# Mutating a nanobody against a clan AA aspartic protease

Target, a clan AA aspartic protease from the TACK group: MILPRFIGLTPAIELIIKNPFTGRAYPERGSVVAIIDTGYEGFLLIPSDVFDTTFGELESERRELILADGRKVRSRGVFGETILEPYVVDGFIETVEGVNEFVVGAEFLESFKLELDYCTKTARLELCPQHLLY

Starting nanobody: QVQLVESGGGMVQPGGSLRLSCAASGFTISDYSMSWVRRAPGKGPEWVSTIRSRGGRIDYADSVKGRFTISRDNAKNTLYLQMNSLKPEDTALYYCAKLSGLYPGDKSYWGQGTQVTVSS

In silico complex, binder last:
């Protein structure tokens, strides 16, 4: 079970990004804070400089993203891993030009039960039973 | 002494099929996420597909989705890639990869690759 914290009104988690093909991780020490945004359909959106440093050896795949205001943008991404102690969660890690935040989206959350309590500013993230062994 | 040995590559016409195999030794294949990765001439490594540990979730690159099927036989400790409806852009050296695990210091391992050539 993971306990996200609120930064203002935004739930967030701490994670490490890993290139499973080279073993390179970001950050080198500690973790990054990634906001949880159920309006982002993808898995993990990261800043372009972090993407290039961590995954630059791999050929990227382009995908279309639809932003909250309805604009369509082209991302570039690769398969990668996140370490969310004690779990490893993997999926398509991507960037869009001008992105300066780490954002966890709906594809990441597919493996979890997310509980948000705005009355107490508490949150809980539990791995779904069918994903614990698979 | 992790070893991965790919086989099943060859020349095929567009629209054809091939089945790649990856025999693993030195580890139990079901304990790790396993991937197929390809490298076309003049390009870097391109992820193709991953199958997660313990009968886990399967993912494909958009470029192969619907045409390629990853699978494994845990009793034979072997990973497979069934490739259908092959296109010239699928021409590449195909590697089987054992992905690094959760623990610090775990390493990814690669085979030497098997060549797939799709040409008319």
């Amino acid at each position: 079970m993971i306990l996200p914290r609120f930064i203002g009104l935004t739930p967030a988690i701490e994670l490490i990004i890993k290139n499973p093909f080279t073993g390179r991780a970001y950050p080198e020490r500690g973790s990054v804070v990634a906001i949880i945004d159920t309006g982002y359909e993808g898995f993990l959106l990261i800043p372009s400089d972090v993407f290039d440093t961590t995954f630059g050896e791999l050929e990227s795949e382009r995908r279309e993203l639809i932003l909250a205001d309805g604009r369509k943008v082209r991302s570039r991404g690769v398969f990668g891993e996140t370490i969310l102690e004690p779990y490893v969660v993997d999926g398509f890690i991507e960037t869009v030009e001008g992105v300066n935040e780490f954002v966890v989206g709906a594809e990441f959350l597919e493996s979890f039960k997310l509980e948000l309590d705005y009355c107490t500013k508490t949150a809980r993230l539990e791995l779904c039973p069918q994903h614990l062994l698979y | 002494q992790v070893q991965l040995v790919e086989s099943g590559g060859g020349m095929v016409q567009p629209g054809g099929s091939l089945r790649l195999s990856c025999a693993a030794s030195g580890f139990t294949i079901s304990d790790y996420s396993m991937s197929w990765v390809r490298r076309a001439p003049g390009k870097g490594p391109e992820w193709v597909s991953t199958i997660r540990s313990r009968g886990g979730r399967i993912d494909y690159a958009d470029s192969v989705k619907g045409r390629f099927t990853i699978s494994r036989d845990n009793a034979k400790n072997t990973l497979y890639l069934q490739m259908n409806s092959l296109k010239p852009e699928d021409t590449a050296l195909y590697y089987c990869a054992k992905l690094s695990g959760l623990y610090p210091g775990d390493k990814s391992y690669w085979g030497q690759g098997t060549q797939v050539t799709v040409s008319s």

The site combines the target's aromatic F21 and F79 with charged residues such as K18, E59 and D90. The binder meets it with both its framework and its complementarity-determining loops (CDRs). Binder V37, W47, L99, S108 and W110 surround target F21, while binder W47, T50 and R52 cover target F79. Numbering is sequential along each chain.

None of these binders has been made or assayed; all structures and binding effects are computed. Each round mutates the parent, the best design so far, and only improvements carry forward.

## The CDRs around target K18, F79 and D90

Round 1. Does S100W in CDR3 weaken binding?

Prediction: Yes, it does. Serine hydrogen-bonds to target K18, whereas tryptophan rests against K18 and G23. Binder G101 also loses its backbone hydrogen bond to target K18, and binder S108 lets go of target F21. The bulky ring probably disturbs more than its packing repays.

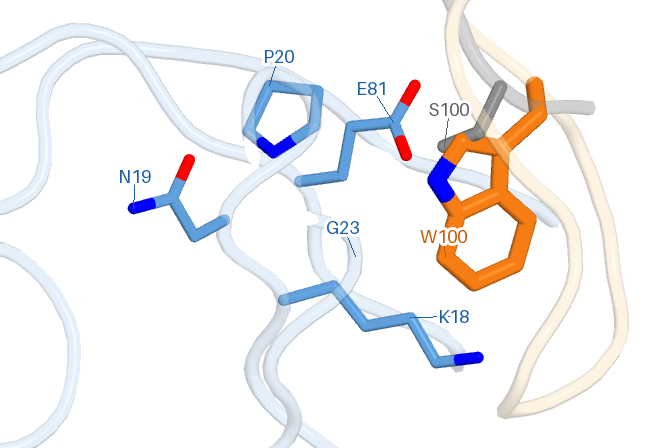
S100W near target K18, G23 and E81, with the old side chain gray, the new one orange and target residues blue. Throughout, dashed lines are the polar contacts of just the one model drawn; the description keeps to bonds found in a majority of the models.

Round 2. How would you characterise the effect of S33H, in CDR1, on binding?

Prediction: Unfavourable; binding suffers. Serine only grazes target D90, while histidine hydrogen-bonds to it. Binder R54 and L99 gain packing against target Q130 and F79, respectively, but binder G101 loses its bond to target K18. These mostly added contacts do not readily explain the setback.

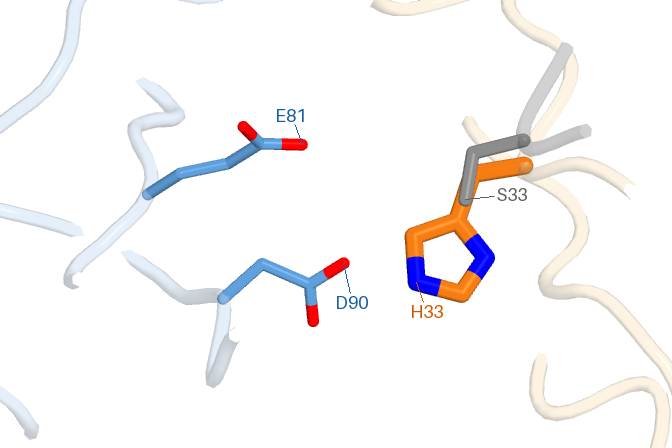
S33H beside target E81 and D90.

Round 3. Is the T50Y variant a weaker or stronger partner for the target?

Prediction: Weaker, it appears. Both side chains at this CDR2 position lie against target F79, but the binder shifts with tyrosine. That suggests the space suits compact threonine better than a large ring.

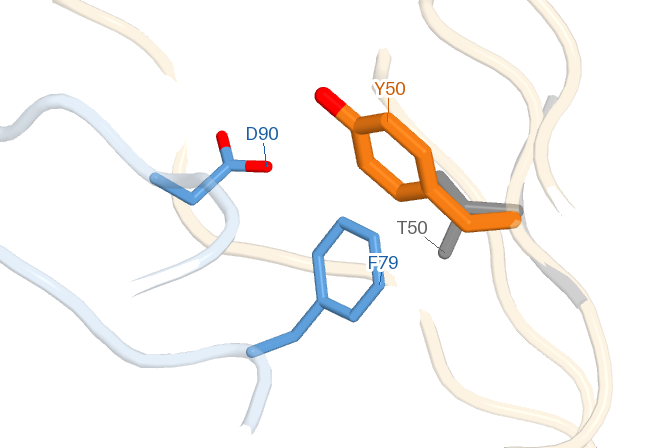
T50Y with target F79 and D90, the parent superimposed on the new pose.

Round 4. Does G56Y in CDR2 weaken binding?

Prediction: No, binding looks unaffected. Glycine brushes target Y134, and tyrosine merely brushes target H131. The added ring seems to find no firm seat, so the parent stays.

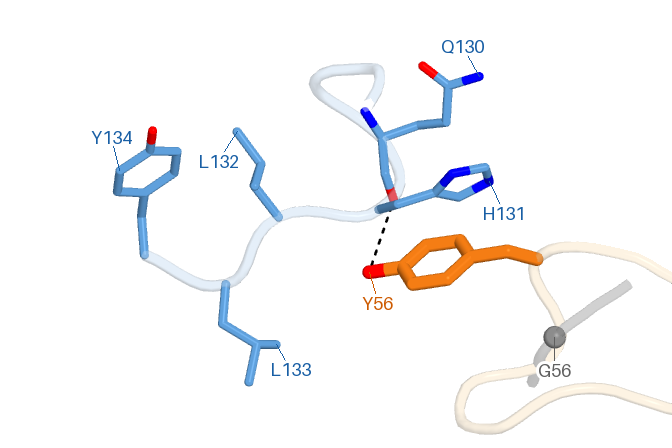
G56Y near the target stretch from Q130 to Y134.

Round 5. What is the effect of T50L+L99I on binding?

Prediction: Unfavourable; binding declines. Leucine at 50 keeps threonine's contact with target F79, but isoleucine at 99, in CDR3, leaves target P20 and F21 for E81. Binder S33 and S100 gain hydrogen bonds to target D90 and E81, while binder G101 and S108 lose their contacts. Trading a nonpolar patch for an acidic neighbour may hurt, though neither mutation can be blamed alone.

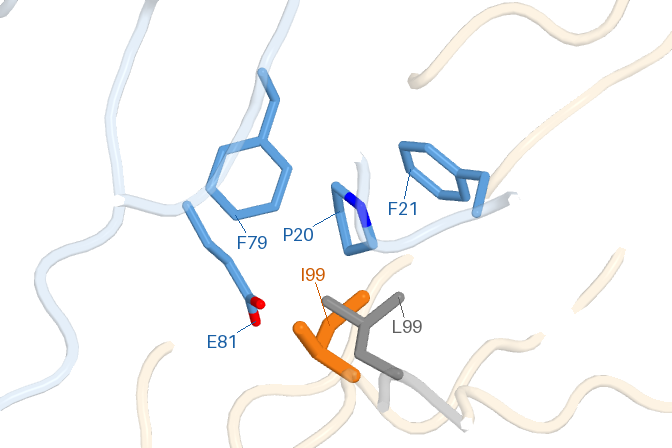
L99I among target P20, F21, F79 and E81.

Round 6. Is the L99R variant a weaker or stronger partner?

Prediction: Weaker, it seems. Arginine still touches target P20 and forms salt bridges with E81 and D90. However, both it and binder S108 lose contact with target F21. Charge pairing apparently cannot replace leucine's hydrophobic fit, perhaps because stripping water from charges is costly.

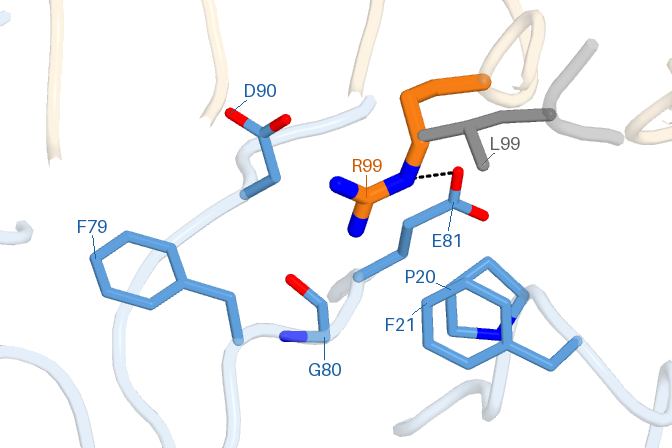
L99R with target P20, F21, E81 and D90.

Round 7. Does R52Y in CDR2 weaken binding?

Prediction: Yes, it does. Tyrosine preserves the packing against target F79 and D90, but gives up arginine's salt bridge to D90 and hydrogen bond to its backbone. Binder S108 also parts from target F21. Packing alone seems insufficient beside this acid.

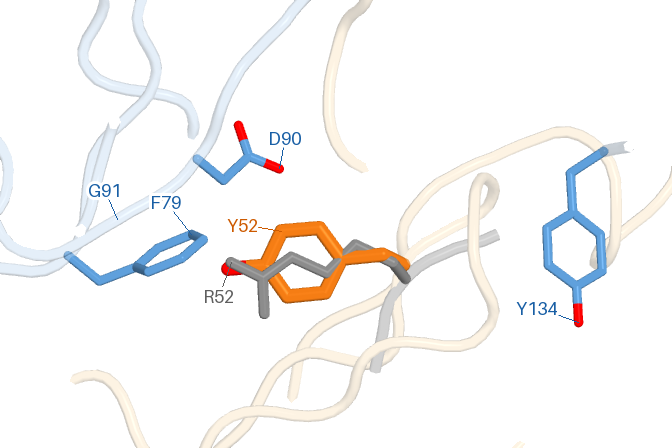
R52Y beside target F79, D90 and G91.

## CDR2 and its neighbours, near target V88 and Y134

Round 8. How would you characterise the effect of R54I+R57Y in CDR2?

Prediction: Neutral; binding is about the same. Position 54 moves from target Y134 to L127 and H131, and tyrosine at 57 reaches H131 where arginine had no lasting contact. Binder S33 gains a hydrogen bond to target D90, but binder W47 leaves target F21 and binder D62 loses its salt bridge to target R63. Gains and losses may cancel, and neither mutation is kept.

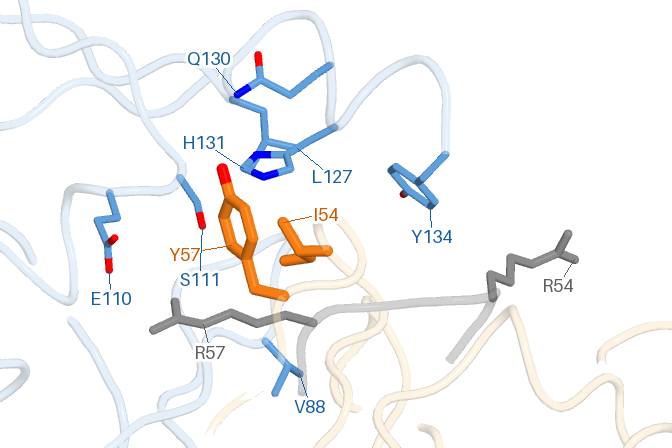
R54I+R57Y near target L127, H131 and Y134.

Round 9. Is the L102I variant a weaker or stronger partner?

Prediction: Weaker, it appears. This CDR3 leucine sits against target V88, and isoleucine touches both V88 and I83. The contacts do not explain the loss, although branching nearer the backbone could strain the loop.

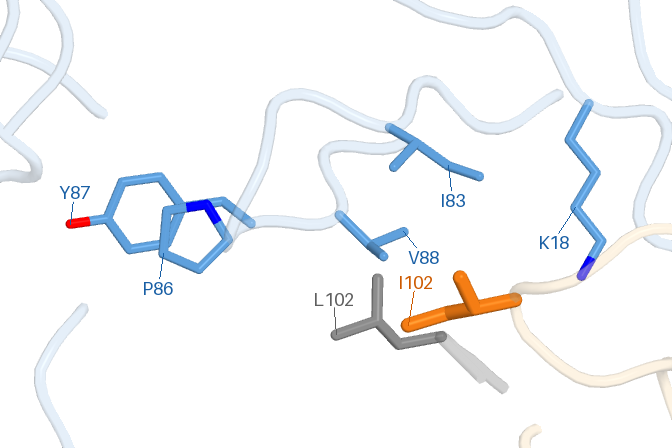
L102I with target I83, Y87 and V88.

Round 10. Does S53D in CDR2 weaken binding?

Prediction: No, it strengthens it. Serine has no stable target contact and aspartate only skims target Y134, so direct contacts offer little explanation. An acid between binder R52 and R54 might steady this positively charged loop. S53D joins the parent.

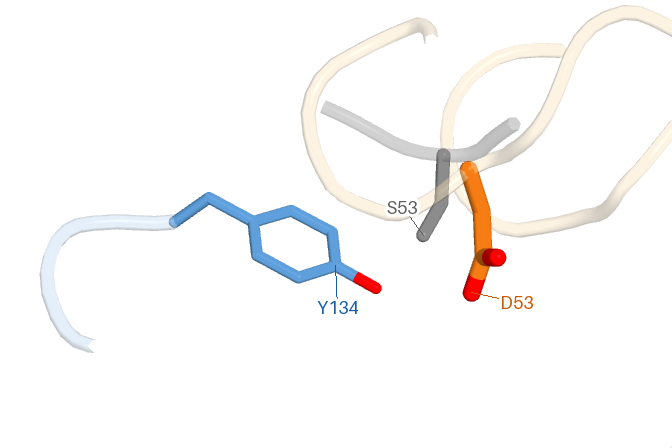
S53D near target Y134.

Round 11. What effect does R54Y have on binding?

Prediction: Unfavourable; binding suffers. Arginine lies against target Y134, whereas tyrosine finds no consistent partner. Binder S33 and S100 gain hydrogen bonds, but binder G101 and S108 lose theirs, and binder W47 leaves target F21. The lost packing at 54 may contribute, since isoleucine found replacement contacts in the neutral round 8.

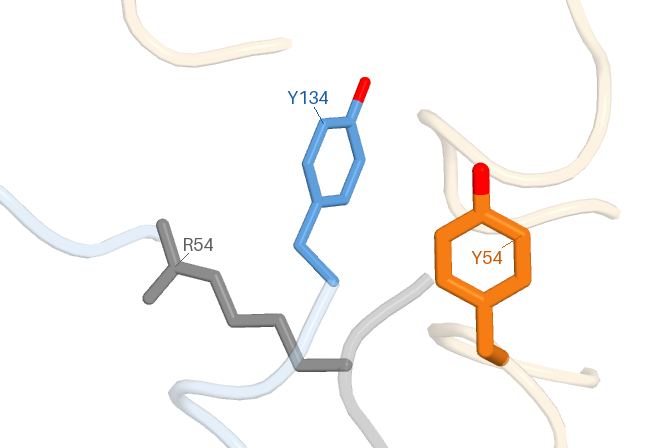
R54Y and target Y134, the parent overlaid on the new pose.

Round 12. Is the S33D variant a weaker or stronger partner?

Prediction: Much weaker, it appears. Serine's light contact with target D90 gives way to two negative charges close together, making repulsion the likely cause. Binder D62 also loses its packing against target R63.

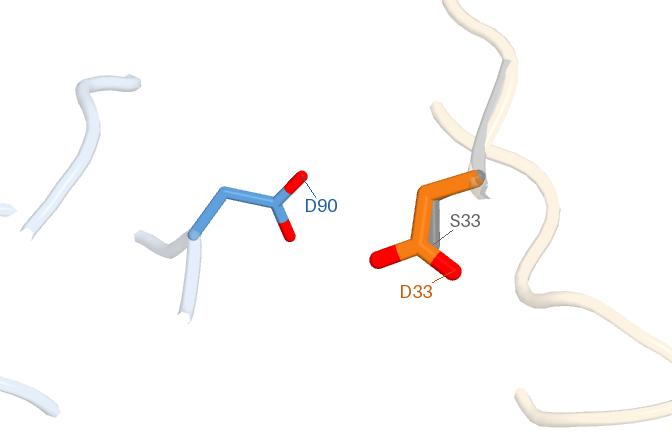
S33D and target D90, the parent overlaid on the new pose.

Round 13. Does R52I weaken binding?

Prediction: Yes, it does. Isoleucine still touches target D90, but loses the salt bridge and the contact with target F79. Both uncharged replacements fall short, which suggests that arginine's charge matters here.

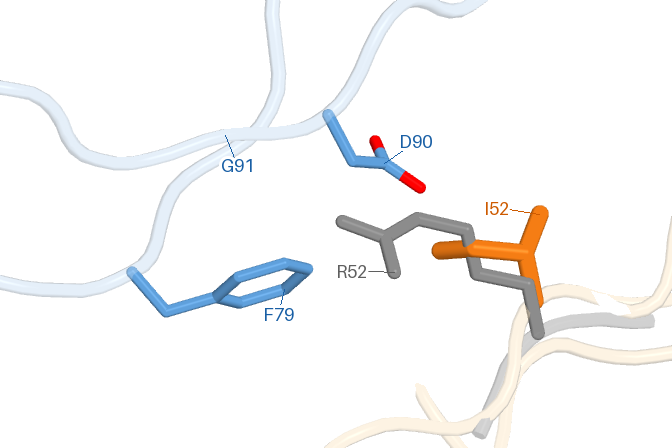
R52I beside target F79, D90 and G91.

## CDR3 and the CDR2 tip

Round 14. How would you characterise the effect of Y103F in CDR3?

Prediction: Strongly favourable; binding improves greatly. Tyrosine hardly reaches target K18, whereas phenylalanine settles against target P86 and Y87 as the binder shifts. New hydrogen bonds link binder S33, R57 and S100 to target D90, E107 and E81, respectively. Binder W47, G101 and L102 give up contacts with target F21, K18 and V88. Removing the hydroxyl plausibly lets the ring occupy a nonpolar surface, though the benefit may be spread across the rearranged interface. Y103F is kept alongside S53D.

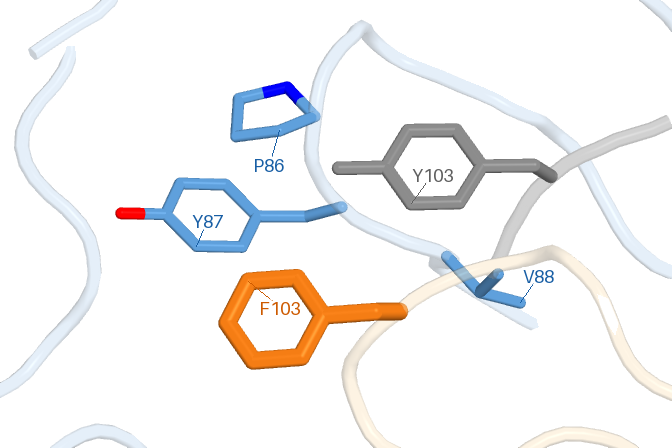
Y103F with target P86, Y87 and V88, the parent superimposed on the new pose.

Round 15. Is the L102W+D106W variant a weaker or stronger partner?

Prediction: Far weaker, it seems. In the parent, binder L102 rests on target Y87 and shares a backbone hydrogen bond with target V88, while binder D106 grazes target K18. The variant cannot be placed reliably, so its contacts are unknown. Two large rings may disrupt CDR3, but their effects cannot be separated.

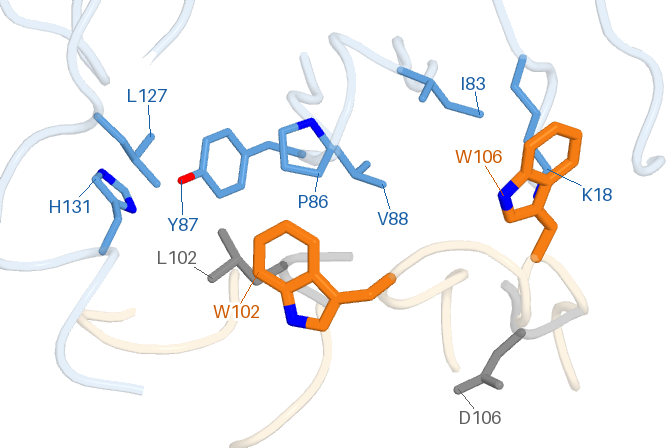
L102W+D106W laid onto the parent's pose, near target K18, Y87 and V88.

Round 16. Does G55R+G105E weaken binding?

Prediction: No, it strengthens it. Neither glycine has a persistent target contact. The CDR2 arginine lies along target Q130 and H131 and hydrogen-bonds to H131, while the CDR3 glutamate bonds through its backbone to target K18. Either could help by extending the interface, and both join the parent.

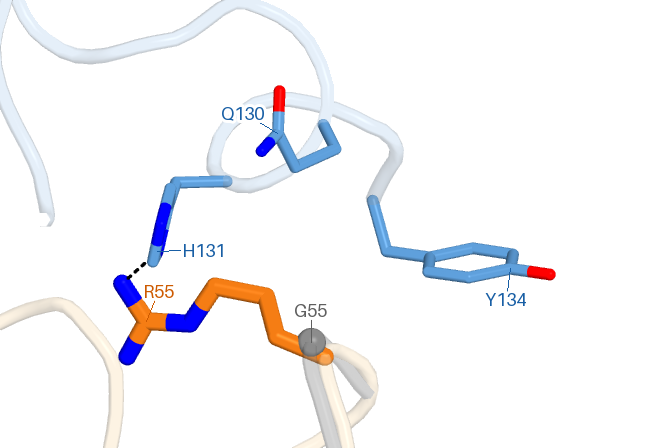
G55R with target Q130, H131 and Y134.

Round 17. What is the effect of L99Y on binding?

Prediction: Strongly unfavourable; binding suffers badly. Leucine touches target P20, F21 and F79; tyrosine loses F21 and presses against E81 and D90. Binder R52 and R55 also lose packing against target D90 and H131. Every replacement tried at 99 loses F21, suggesting that leucine's shape fits this patch particularly well.

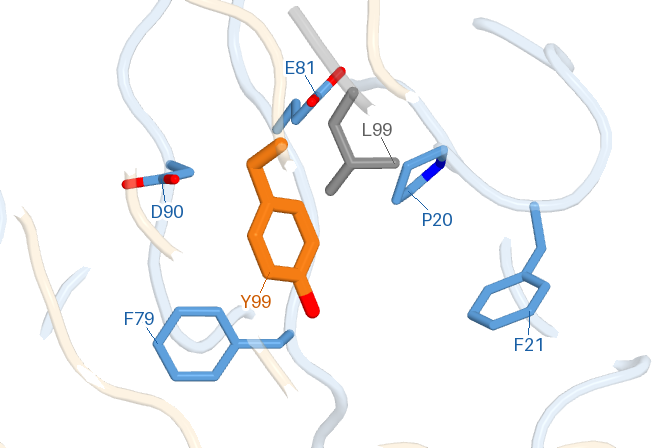
L99Y among target P20, F21, F79, E81 and D90.

## The whole interface

The best design carries S53D+G55R+Y103F+G105E. It is predicted to bind far better than the starting nanobody, and its interface is modelled with confidence.

Final sequence: QVQLVESGGGMVQPGGSLRLSCAASGFTISDYSMSWVRRAPGKGPEWVSTIRDRRGRIDYADSVKGRFTISRDNAKNTLYLQMNSLKPEDTALYYCAKLSGLFPEDKSYWGQGTQVTVSS

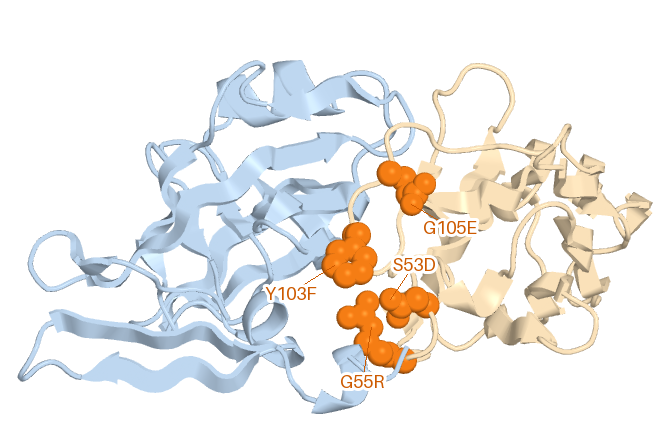
The final complex, target pale blue and binder pale orange, with side chains that differ from the start as orange spheres.

The predictions favour a hydrophobic core: binder V37 and W110 on target F21, binder W47 and a compact T50 on target F79, and leucine at 99 touching both rings. Framework backbone bonds to target E59, E61 and R63 support one side. Beside target D90, they favour a positive arginine at binder position 52 and a small, neutral serine at 33.

In CDR3, the preferred arrangement has serine at 100 bonding to target E81, with leucine at 102 and phenylalanine at 103 along target P86 to V88. Aspartate at binder position 53 is also favoured, as is the combination of arginine at 55 and glutamate at 105.

The predictions argue against an acid at binder position 33, larger aromatic residues at 50, 99 or 100, and loss of the charge at 52. They also caution against judging a mutation by its new contacts alone, especially when it pulls position 99 away from target F21.